# Mutating a nanobody against a Xanthomonadaceae antibiotic biosynthesis monooxygenase

The starting design was a nanobody lying across a helical face and neighbouring strands of an antibiotic biosynthesis monooxygenase from Xanthomonadaceae. All structures and binding effects here were computed, not measured.

Target sequence: MYGLIGSFKAAAEQREALLAILLENVSGMPGCLAYVVAEDPDDPDGIWITEVWDSADSHKASLAIPTVKDAIARAMPLIAGFGQRTETRPVGGLGLQAGA

Starting nanobody, numbered sequentially along the chain: QVQLQESGGGLVQPGGSLRLSCAASGFTFDTLFMSWVRQAPGEGREWVSSIDWDDGTTFYAKSVKGRFTIARDNVKNTLYLLMDSLKSDDTAVYYCAKLSLERGFLSLSWGQGTQVTVSS

On the helical face, binder Asp52 and Asp55 formed salt bridges with target Lys69, while binder Phe33 and Phe59 rested against it. The nanobody's Ser35, Arg45, Trp47 and Leu108 covered target Ala73, Arg74, Met76 and Pro77. CDR3 reached the strands, where binder Phe105 lay against target Leu4, Ile5, Arg85 and Thr86.

## Phe29 to Ser

All told, this mutant was predicted to bind much like the starting design. Neither side chain at this CDR1 position made a lasting target contact, so the interface seemingly had little to lose. The start remained the running best.

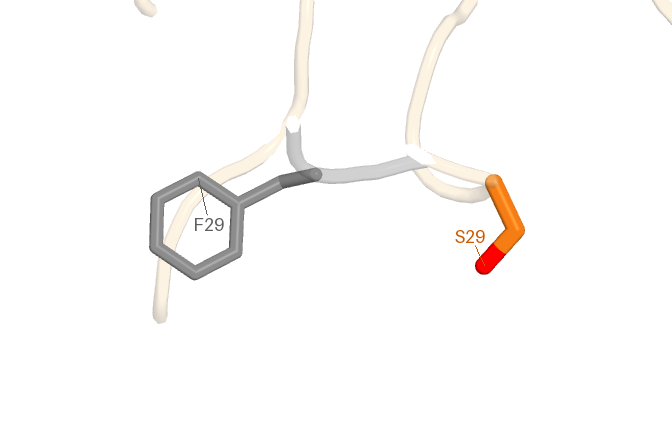
Phe29 to Ser, with no target residue near enough to draw; close-ups show old side chains in gray, new ones in orange and target residues in blue. These views use one predicted model apiece and draw its polar contacts as dashes; a bond that most other predictions lack is treated as absent in the text.

## Leu32 to Ser and Phe59 to His

With these mutations, binding was expected to be far poorer. Binder Leu32 had grazed target Leu63, and binder Phe59 had leaned on target Lys69. Both replacements were more polar, but the mutant could not be placed reliably, so no new contacts explained the loss.

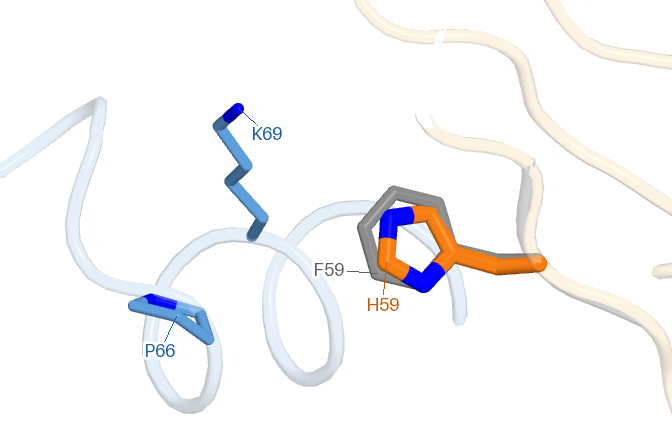
Phe59 to His, overlaid on the earlier pose, with target Pro66 and Lys69.

## Phe33 to Arg and Asp52 to Asn

The prediction here was a large impairment. Both original residues had engaged target Lys69, and the mutant had no dependable pose. Removing a negative charge and adding a positive one beside a lysine plausibly caused repulsion, though neither mutation was tested alone.

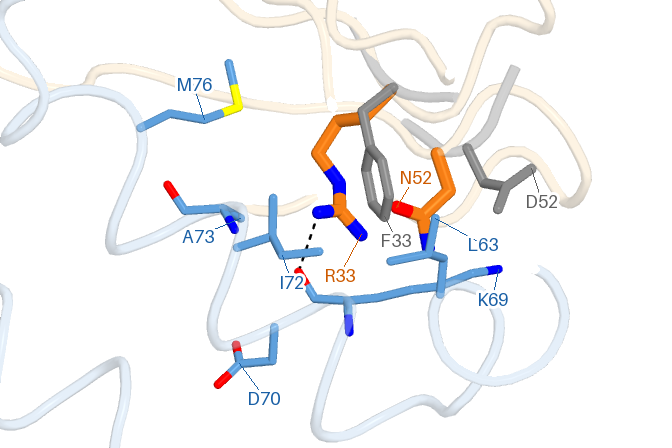
Phe33 to Arg and Asp52 to Asn, with target Lys69, Asp70 and Ile72.

## Asp30 to Asn and Phe59 to Tyr

Overall, this mutant was modelled to bind about as well as the running best. Binder position 30 lost a faint touch on target Lys60, while Tyr59 kept the contact with target Lys69 and added Asp70. The ring apparently tolerated a hydroxyl, but neither mutation was kept.

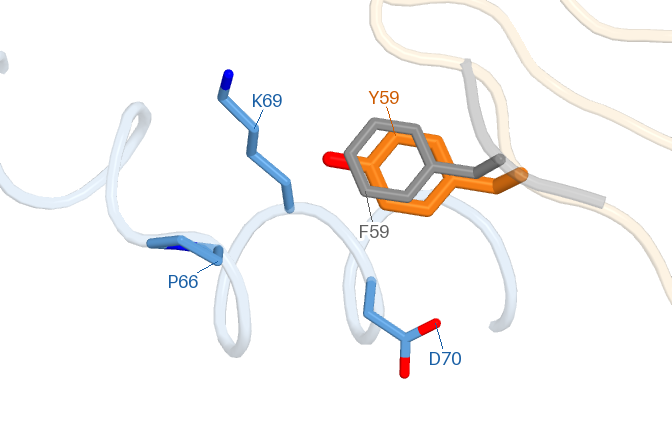
Phe59 to Tyr, with target Pro66, Lys69 and Asp70.

## Arg103 to Ile and Phe105 to Met

Making this pair was predicted to weaken binding. Binder Ile103 only brushed target Glu87, where arginine had formed a salt bridge. Binder Met105 retained target Arg85 but lost Leu4, Ile5 and Thr86. A flat ring may cover these strands better than a flexible chain, although the two effects were not separated.

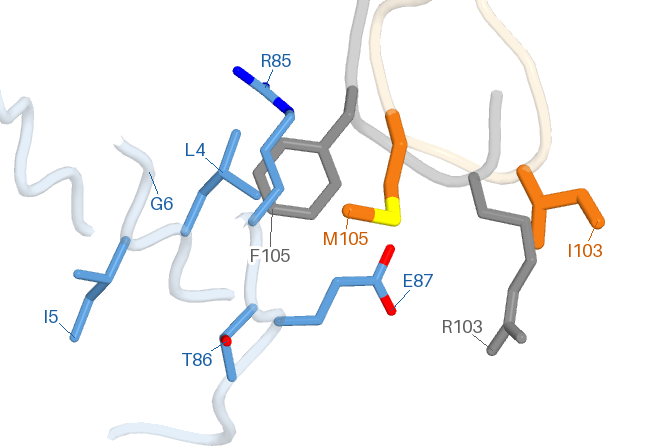
Arg103 to Ile and Phe105 to Met, with target Leu4, Ile5, Arg85, Thr86 and Glu87.

## Leu106 to Val and Leu108 to Phe

The computed verdict was a probable wash. Binder Val106 kept the backbone hydrogen bond to target Arg85 but no longer reached Leu63. Binder Phe108 spread from target Met76 onto Ile79 and Phe82, and binder Ala97 also met Met76. Gains and losses may have cancelled, and both leucines stayed.

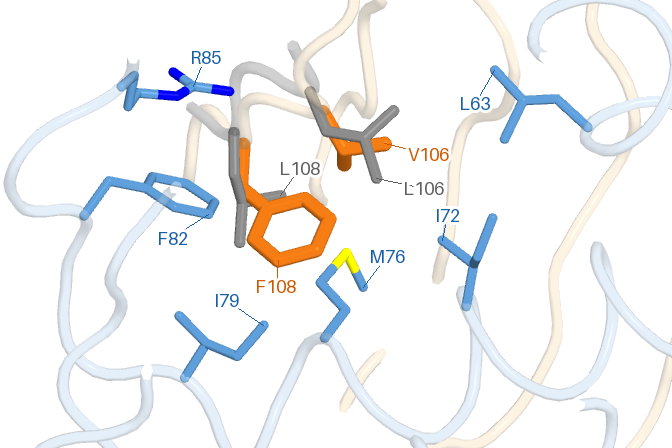
Leu106 to Val and Leu108 to Phe, with target Leu63, Met76, Ile79, Phe82 and Arg85.

## Leu99 to Ile and Gly104 to Phe

On balance, predicted binding was about unchanged. Light touches gave way to firmer packing, with binder Ile99 on target Met76 and binder Phe104 on target Tyr2 and Ala56. Nearby CDR3 residues gained contacts too, but binder Ser35 and Arg45 came off target Met76 and Pro77, respectively, perhaps offsetting that. The start was still the running best.

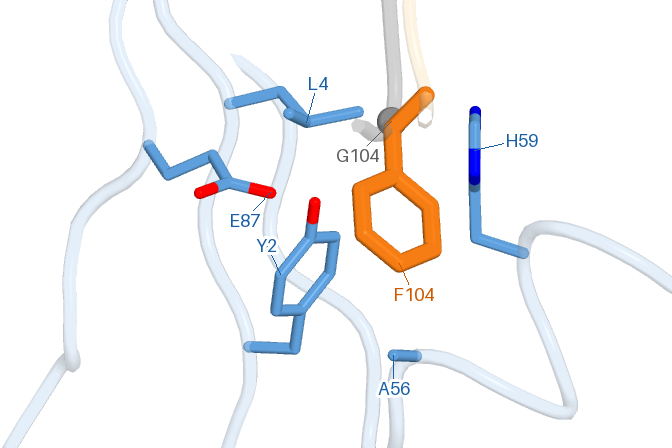
Gly104 to Phe, with target Tyr2, Leu4, Ala56, His59 and Glu87.

## Asp52 to Glu and Leu106 to Lys

With this pair in place, binding was expected to be poorer. Binder Glu52 preserved the salt bridge to target Lys69. Binder Lys106 lay against target Phe82, giving up Leu63 and the backbone hydrogen bond to Arg85, and binder Arg45 and Leu101 each lost a contact. A positive charge near Arg85 seemed the likelier cause, though it was not isolated.

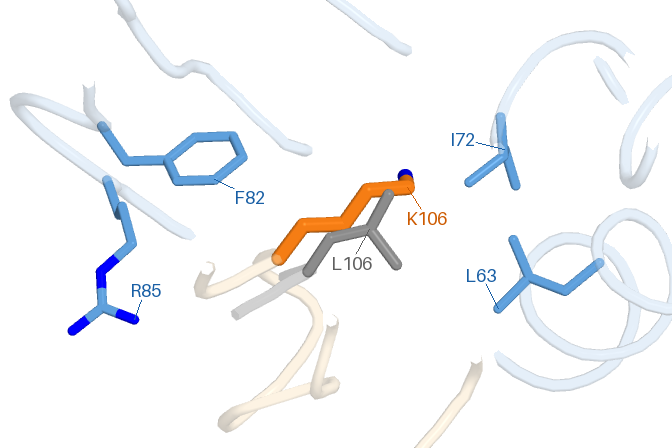
Leu106 to Lys, with target Leu63, Ile72, Phe82 and Arg85.

## Arg103 to Gly and Gly104 to Pro

This pair was a predicted improvement and became the running best. Binder position 103 lost its salt bridge to target Glu87, but Pro104 settled against target Leu4 and Glu87, which glycine had only skimmed. A glycine followed by proline may suit this bend in the loop. The salt bridge was evidently dispensable in this setting.

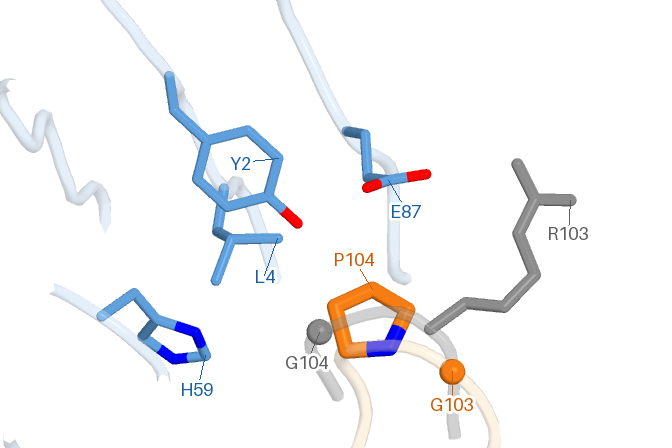
Arg103 to Gly and Gly104 to Pro, with target Tyr2, Leu4, His59 and Glu87.

## Ser35 to Trp and Leu99 to Trp

This mutant was computed to bind far more weakly than the new running best. Both original side chains had rested on target Met76, and no trustworthy pose emerged afterwards. Two bulky indoles probably overfilled the space around that methionine.

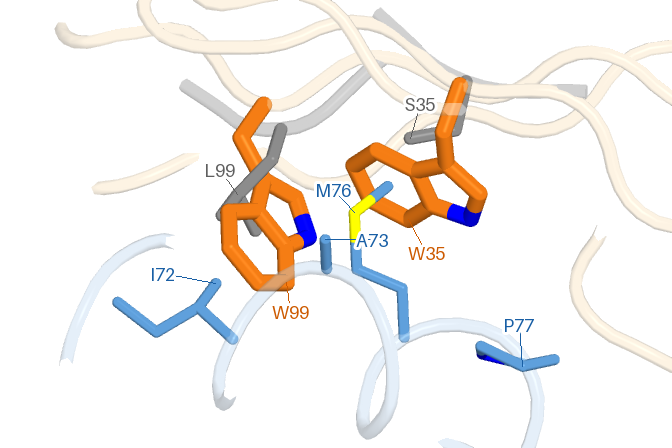
Ser35 to Trp and Leu99 to Trp, overlaid on the earlier pose, with target Ile72, Ala73, Met76 and Pro77.

## Phe33 to Tyr and Ser107 to Glu

After these mutations, binding was predicted to be poorer. Binder Tyr33 stayed against target Lys69 and Ile72 and added a hydrogen bond to the Leu63 backbone. Binder position 107 traded a slight touch on target Phe82 for a salt bridge with Arg85. These gains did not explain the result, though stripping water from polar groups can cost more than their new bonds repay.

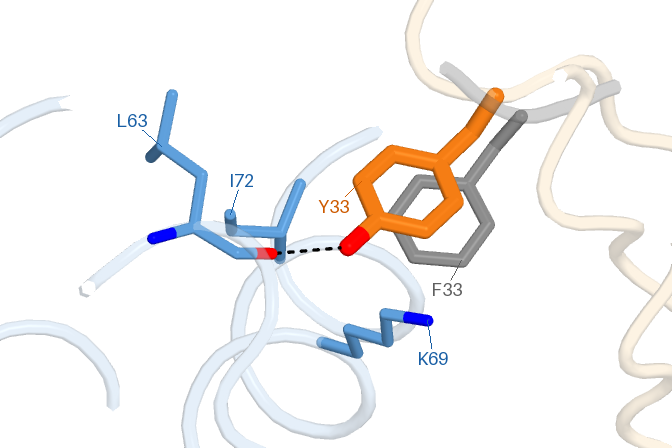
Phe33 to Tyr, with target Leu63, Lys69 and Ile72.

## Leu99 to Met and Ser100 to Asp

The modelling indicated a probable improvement, and both mutations were carried forward. Binder Met99 reached target Ile72 as well as Met76, whereas position 100 had no stable contact before or after. Binder Phe33 shifted from target Lys69 onto Ala73 and Met76, binder Ala97 gained Met76, and binder Asp55 lost its salt bridge. Better nonpolar packing could account for the gain, but Asp100 may have helped indirectly.

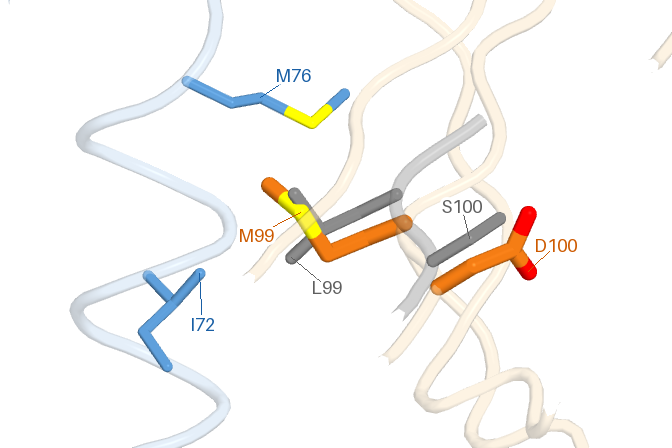
Leu99 to Met and Ser100 to Asp, with target Ile72 and Met76.

## Pro104 to Met

All told, this mutant was predicted to bind more weakly. Methionine left target Leu4 and Glu87 for Tyr2, Ala56, His59 and Lys60, and binder Ala97 lost target Met76. This single mutation suggested that proline's placement or rigidity mattered more than a wider reach.

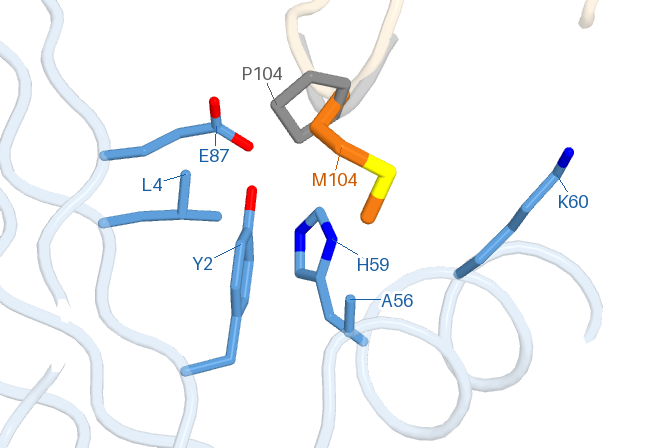
Pro104 to Met, with target Tyr2, Leu4, Ala56, His59, Lys60 and Glu87.

## Phe33 to Gly

With glycine here, binding was expected to be poorer. The ring's contacts with target Ile72, Ala73 and Met76 vanished, and binder Ala97 and Leu106 also lost packing. Binder Asp55 regained its salt bridge to target Lys69, apparently too little to make up for the uncovered nonpolar patch.

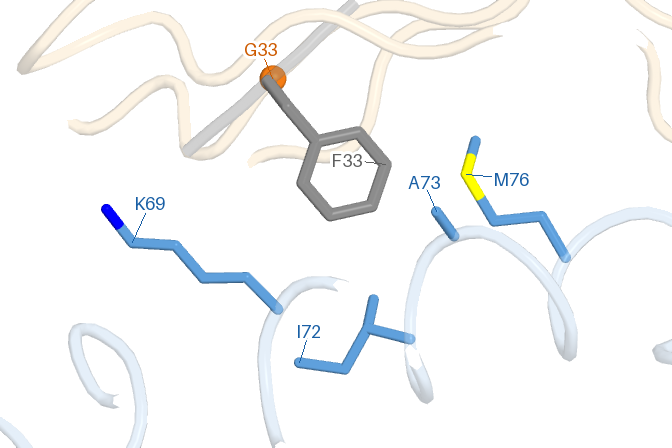
Phe33 to Gly, with target Lys69, Ile72, Ala73 and Met76.

## Leu101 to Arg

The computed outcome was a probable impairment. Leucine had sat against target Lys60 and Leu63, while arginine scarcely reached Leu63. A positive side chain likely fitted poorly beside a leucine and a lysine, even though the bridge from binder Asp55 to target Lys69 returned.

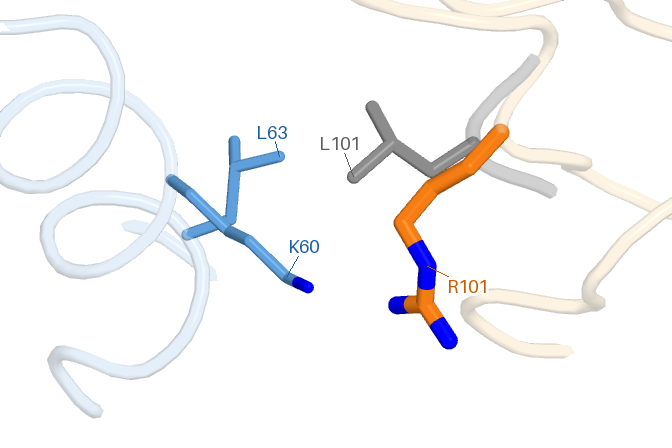
Leu101 to Arg, with target Lys60 and Leu63.

## Phe33 to Leu

This mutant was predicted to bind more strongly and became the running best. Leucine held target Ile72 and Ala73 but released Met76, while binder Ala97 and Leu106 lost target Met76 and Ile72, respectively. The contacts alone did not explain the gain. Given the glycine result, the site seemed to need nonpolar bulk, which leucine may have supplied with less crowding than a ring.

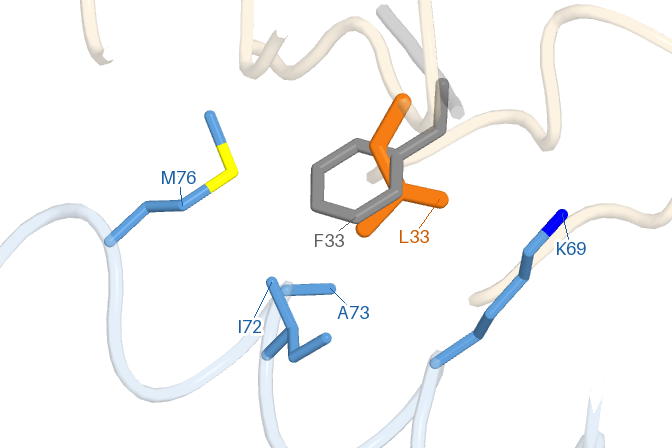
Phe33 to Leu, with target Lys69, Ile72, Ala73 and Met76.

## The final design and what the predictions favored

The overall best combined Phe33 to Leu, Leu99 to Met, Ser100 to Asp, Arg103 to Gly and Gly104 to Pro. It was predicted to bind far better than the start, with a confidently modelled interface.

Final sequence: QVQLQESGGGLVQPGGSLRLSCAASGFTFDTLLMSWVRQAPGEGREWVSSIDWDDGTTFYAKSVKGRFTIARDNVKNTLYLLMDSLKSDDTAVYYCAKMDLEGPFLSLSWGQGTQVTVSS

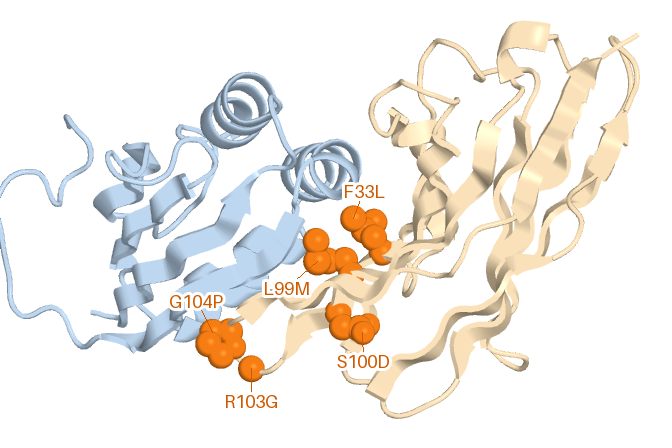
The final complex, with the target in pale blue, the binder in pale orange and side chains that differ from the start as orange spheres.

On the helical face, the predictions favored medium-sized nonpolar side chains, binder Leu33 and Met99, over target Ile72, Ala73 and Met76. Around them, the nanobody's small Ser35, Leu108 and framework Val37, Arg45, Trp47 and Trp110 covered the stretch from target Ala73 to Ile79. Binder Asp52 supplied an acidic partner for target Lys69, while the second bridge from Asp55 was expendable. Either Phe or Tyr served at binder position 59.

In CDR3, they favored nonpolar Leu101 against target Leu63, Pro104 against target Leu4 and Glu87, aromatic Phe105 across the strands, and the backbone hydrogen bond from position 106 to target Arg85.

Single mutations argued against removing the side chain at binder position 33, placing arginine at 101, or swapping Pro104 for methionine. Paired mutations warned, less specifically, against tryptophans crowding target Met76, positive charges near target Lys69 or Arg85, and more polar replacements at binder positions 32 and 33.